# Designing a minibinder for a Gemella phosphotransferase

A glutamate on a helix of the target, a phosphotransferase from Gemella, meets the starting binder in three ways: through a hydrogen bond, a salt bridge and contact with an aromatic ring. The 70-residue binder covers this glutamate and its surroundings with its second and third helices.

Target sequence: MKLIKKLEKELNTKVTNLKKTNYGITNENFIIETKAKTYFGRIPKDTFLIKNKNNEKEAINLLSEEDFFLKPIYYDANLLITEYQENSKTFVSNRNLSSIIKISKILRNFHSKKFQTKAVFNPIEILEKYSYQLQNSNFDIEEYKELIDTFIELYSPDRLCHNDLKEGNFLFTSNKIYLLDYEYSGINDPYFDIASFIAENNLNYQETITFLKSYFFDEKCNFRKLSIFLQFNDLLWYTWACLLYERTSQEKYKTIADEKYRTLKYPRKIIP

Starting binder: SEYDDALDAIIEAAKTDKRLALFLLSYQGYVDNNPDADEDDMQEKMADFFLFVRRKTGNPDLAARTRALL

All structures and outcomes here come from computation, not experiment. Each mutant carries substitutions in the current lead, the best binder so far, which at first is the starting design.

## Mutant 1

Binder K18 lies against target I152 and hydrogen-bonds to the backbone of I152, E153 and Y155, while binder L25 grazes target V120. Would K to P at position 18 and L to Q at position 25, both in helix 2, strengthen the grip?

Prediction: No, the modelled grip is far weaker. No reliable pose emerges. Proline cannot make lysine's hydrogen bonds and may distort the helix.

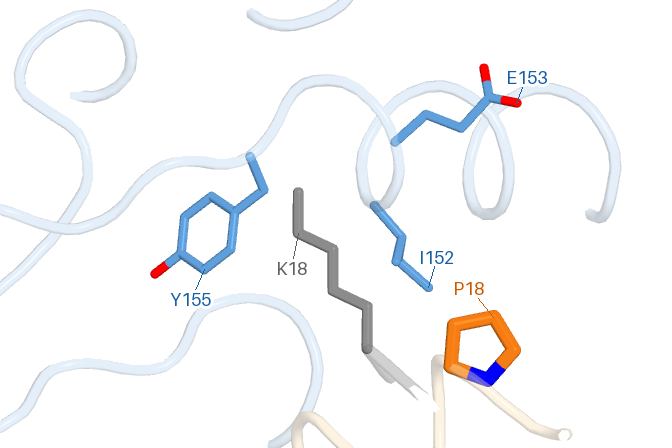
K to P at position 18, with the old side chain gray, the new one orange, and target I152, E153 and Y155 blue. Throughout, dashed lines are the polar contacts of just the one model drawn; only those that persist from model to model count as bonds in the text.

## Mutant 2

In helix 2, L22 rests on target Y155 and P157, while N33 touches target A119 and hydrogen-bonds to N54 and N55. Is a mutant with L to D at position 22 and N to D at position 33 worth synthesizing for tighter binding?

Prediction: No, it is expected to bind far worse. Its placement is uncertain, perhaps because burying a charge against tyrosine and proline is costly.

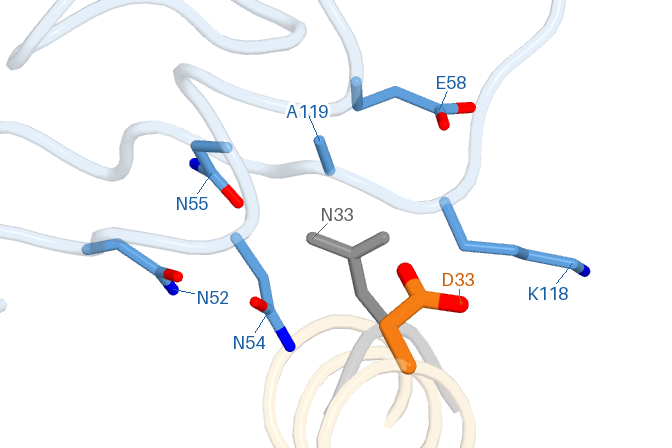
N to D at position 33, overlaid on the lead's pose near target N54, N55 and A119.

## Mutant 3

Binder F23 sits against target I124 and E125, and D48, in helix 3, forms a salt bridge with target K129. Is binding impaired by F to M at position 23 with D to G at position 48?

Prediction: Yes, predicted binding is severely impaired. There is no dependable pose. Losing the ring, losing the salt bridge or loosening the helix with glycine could each contribute.

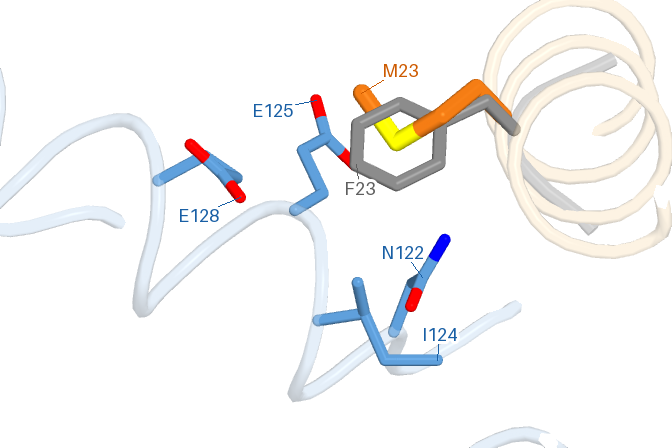
F to M at position 23, beside target I124 and E125.

## Mutant 4

Binder L51 leans on target Y132, while F23 covers target I124 and E125. If F to I at position 23 and L to P at position 51 were the only differences from the current lead, would binding remain the same?

Prediction: No, computed binding drops sharply. The complex cannot be modelled with confidence. Proline probably disrupts helix 3, and isoleucine may replace a flat ring poorly.

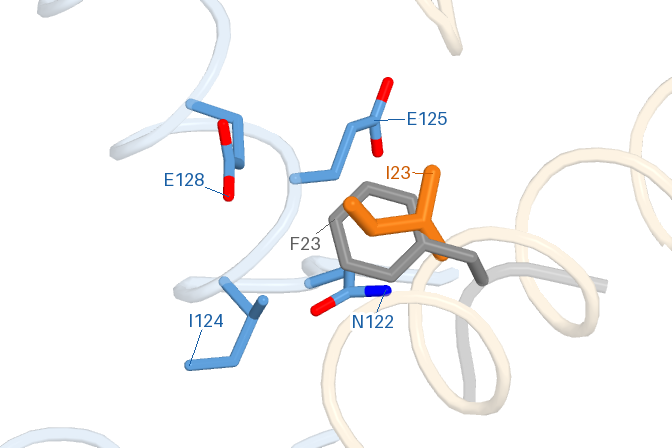
F to I at position 23, beside target I124 and E125.

## Mutant 5

Along helix 3, D48 pairs with target K129 and F52 lies against target E128. Would D to P at position 48 and F to L at position 52 tighten the binder's hold?

Prediction: No, the predicted hold is much weaker. No convincing arrangement appears. Proline removes a complementary charge and may bend the helix, while leucine offers less surface.

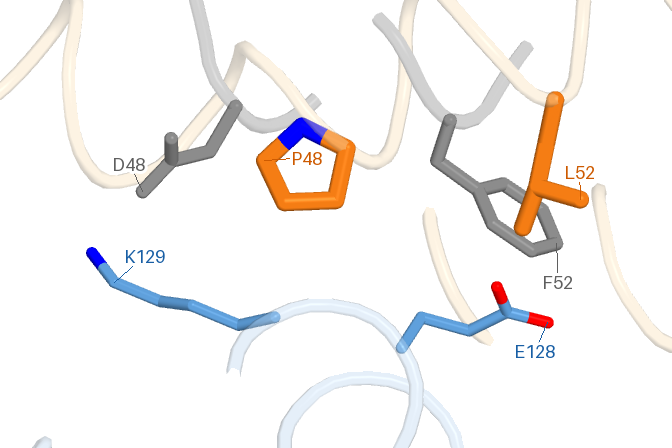
D to P at position 48 and F to L at position 52, with target E128 and K129.

## Mutant 6

Recall that binder K18 bonds to the target backbone around I152, and binder F23 contacts I124 and E125. Would K to F at position 18 with F to N at position 23 be worth making for higher affinity?

Prediction: No, expected affinity is far lower. The pose is unresolved. Plausibly, phenylalanine lacks the hydrogen-bond donor one site needs, and asparagine lacks the broad face that suits the other.

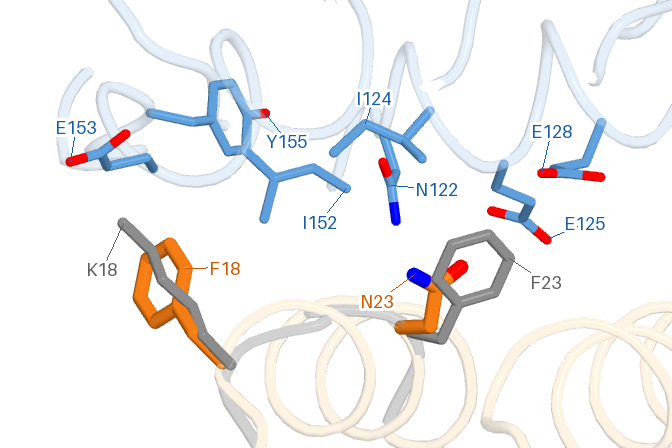
K to F at position 18 and F to N at position 23, overlaid on the lead's pose near target I152, Y155, I124 and E125.

## Mutant 7

Binder G29 only brushes target K118 and V120, whereas binder E44 makes a salt bridge with K129. Does binding suffer from G to A at position 29 with E to K at position 44?

Prediction: Yes, modelled binding is impaired. A29 now rests on target V120, but K44 finds no lasting partner, and binder K45 sits near the like-charged K129. Other contacts shift, with binder L22 leaving P157. The charge reversal probably outweighs anything the added methyl group offers.

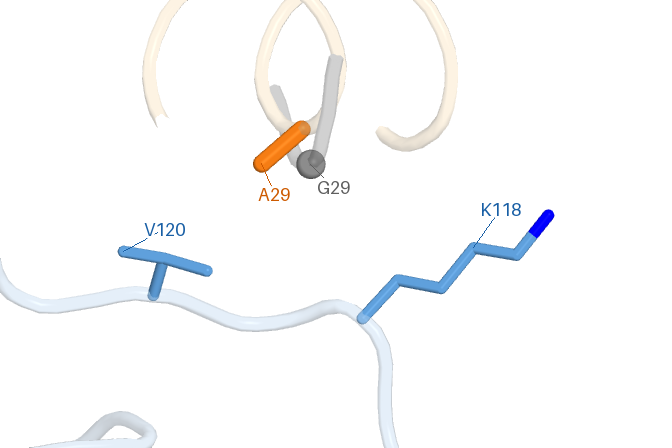
G to A at position 29, with target K118 and V120.

## Mutant 8

Binder S26 touches target N122 and hydrogen-bonds to E125, while binder R55 lies on Y132. With S to V at position 26 and R to D at position 55, would binding stay the same?

Prediction: No, it is predicted to fall steeply. No trustworthy pose remains. Valine lacks serine's hydroxyl, and aspartate may be too short to cover the tyrosine.

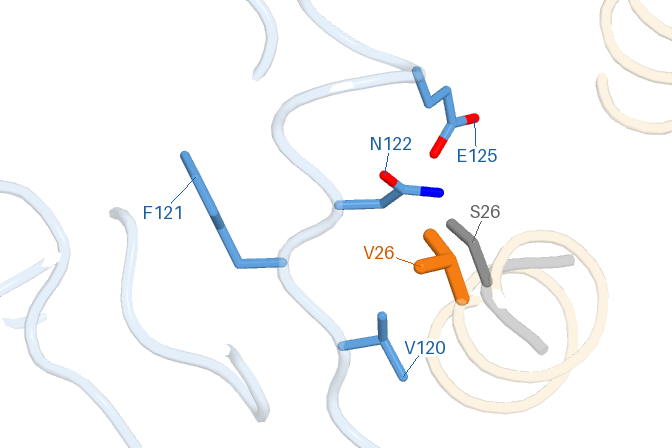
S to V at position 26, overlaid on the lead's pose near target N122 and E125.

## Mutant 9

Binder L22 nestles against target Y155 and P157, and a helical turn later S26 bonds to target E125. Would L to S at position 22 and S to Q at position 26 improve the grip?

Prediction: No, the computed grip weakens greatly. The binder has no clear placement. Serine gives up nonpolar bulk, and glutamine may crowd a close approach.

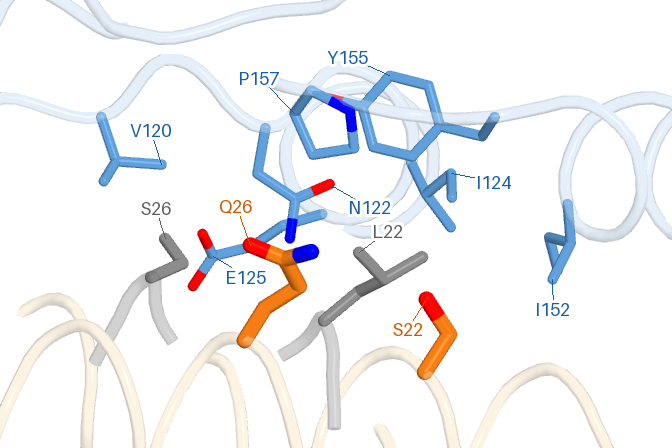
L to S at position 22 and S to Q at position 26, with target N122, E125, Y155 and P157.

## Mutant 10

Binder R19 forms a salt bridge with target D149 and touches I152, while binder F52 meets E128. Is R to W at position 19 with F to Y at position 52 worth synthesizing for a tighter complex?

Prediction: No, it is expected to bind much worse. Its contacts cannot be assigned reliably. The lost charge pair is a likely cause, though the tyrosine's effect cannot be separated.

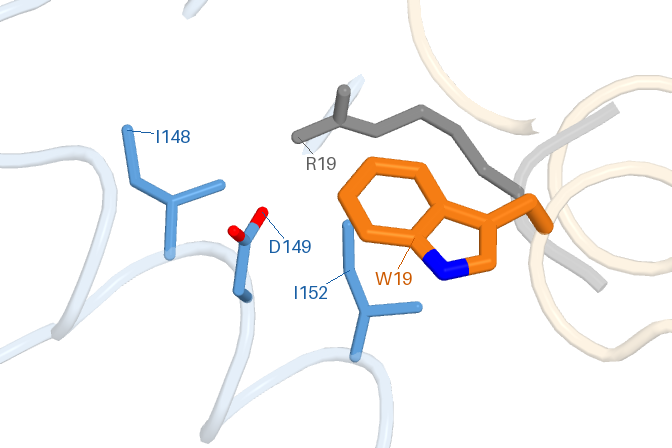
R to W at position 19, with target I148, D149 and I152.

## Mutant 11

Binder R19 offers a charge to target D149, and binder F23 offers a ring to I124 and E125. Is binding impaired by exchanging them, with R to F at position 19 and F to R at position 23?

Prediction: Yes, predicted binding is badly impaired. No credible pose is found. The composition is unchanged, which suggests that where the charge and ring sit matters.

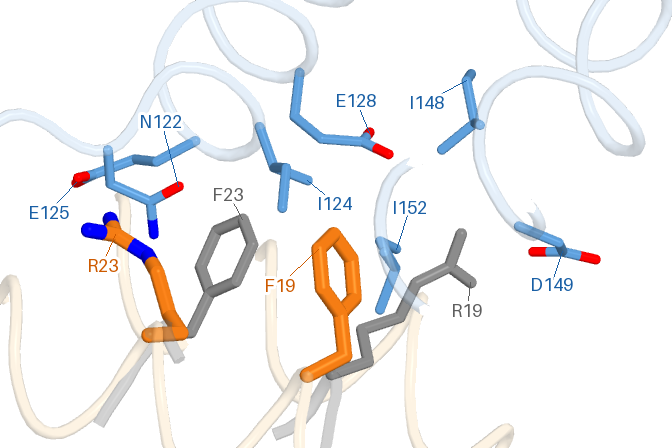
R to F at position 19 and F to R at position 23, overlaid on the lead's pose near target D149, I124 and E125.

## Mutant 12

Binder F23 contacts target I124 and E125, while V31, also in helix 2, has no steady target partner. If only F to Y at position 23 and V to I at position 31 were introduced, would binding remain the same?

Prediction: No, computed binding increases, and this mutant becomes the current lead. Y23 lies against E125, I31 makes no lasting target contact, and binder F52 now also reaches E125 and K129. Tyrosine may suit this charged surface by keeping the ring and adding a polar tip. Isoleucine could also help, being better suited to helices than valine.

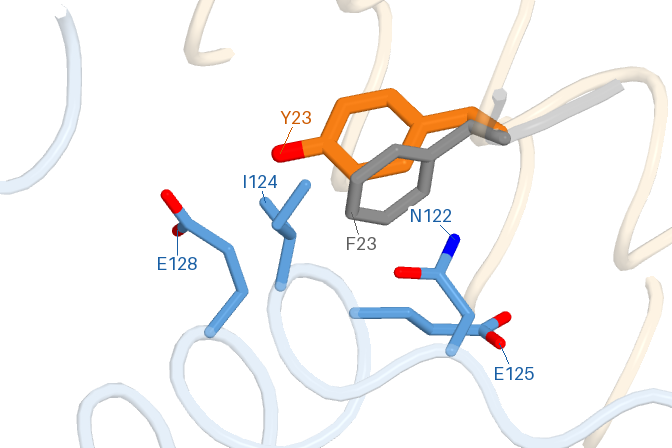
F to Y at position 23, beside target I124 and E125.

## Mutant 13

In the current lead, L25 skims target V120 and P157, while N33 hydrogen-bonds to target N54 and N55 and touches K118 and A119. Would L to R at position 25 and N to L at position 33 strengthen the grip?

Prediction: Yes, the modelled grip strengthens, and both substitutions join the current lead. R25 hydrogen-bonds to the backbone of P157. L33 loses the N55 bond but keeps the other contacts, including its backbone bond to N54, and adds target E58. The gain could come from arginine's reach, leucine's packing or both.

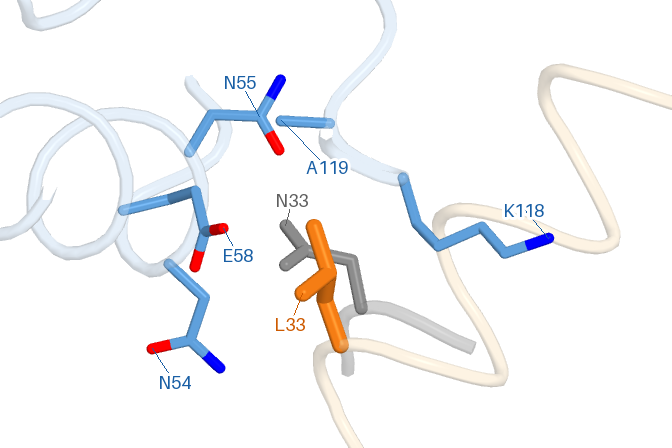
N to L at position 33, with target N54, N55, E58, K118 and A119.

## Mutant 14

Binder K18 still bonds to the backbone of target I152, E153 and Y155, and binder S26 to E125. Is K to P at position 18 with S to T at position 26 worth making for tighter binding?

Prediction: No, it is expected to bind far worse. The pose becomes uncertain. Threonine keeps a hydroxyl, so suspicion falls mainly on proline, as in mutant 1, though neither mutant isolates it.

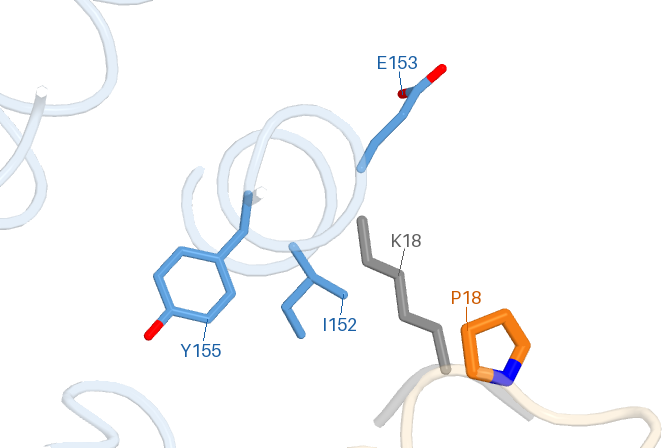
K to P at position 18, overlaid on the lead's pose near target I152, E153 and Y155.

## What does this target want?

The best design is mutant 13, predicted to bind far better than the start. It carries F to Y at position 23, L to R at position 25, V to I at position 31 and N to L at position 33.

Final binder: SEYDDALDAIIEAAKTDKRLALYLRSYQGYIDLNPDADEDDMQEKMADFFLFVRRKTGNPDLAARTRALL

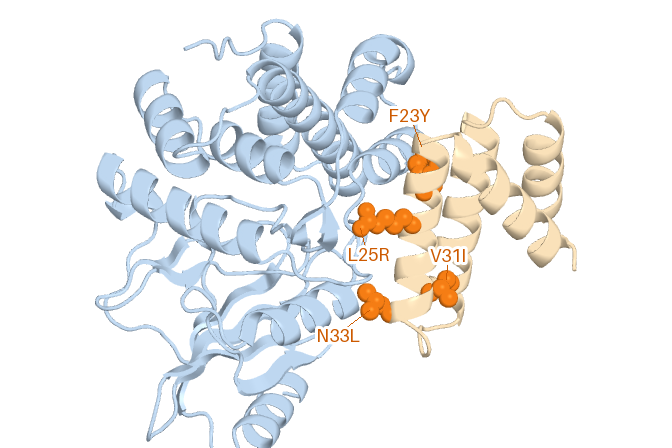
The final complex, with the target pale blue, the binder pale orange and side chains that differ from the start as orange spheres.

Because the substitutions come in pairs, preferences at single positions are inferences. On binder helix 2, the predictions favor long, positive side chains at 18, 19 and 25: K18 and R25 bond to the target backbone, and R19 pairs with target D149 and, in the final complex, E128. They favor leucine at 22 against target Y155 and P157, and at 33 against target E58, K118 and A119. Around target E125, they favor a small hydroxyl-bearing residue at 26 and an aromatic ring at 23, where the final tyrosine also touches I124.

On helix 3, the favored design matches charges: binder E44 and D48 with target K129, binder K45 with E125, and binder K56 with E128 and E142. Its bulky L51, F52 and R55 gather around target Y132.

The predictions argue against prolines in these helices, reversing or removing paired charges, small polar residues at 22, and giving up the ring at 23.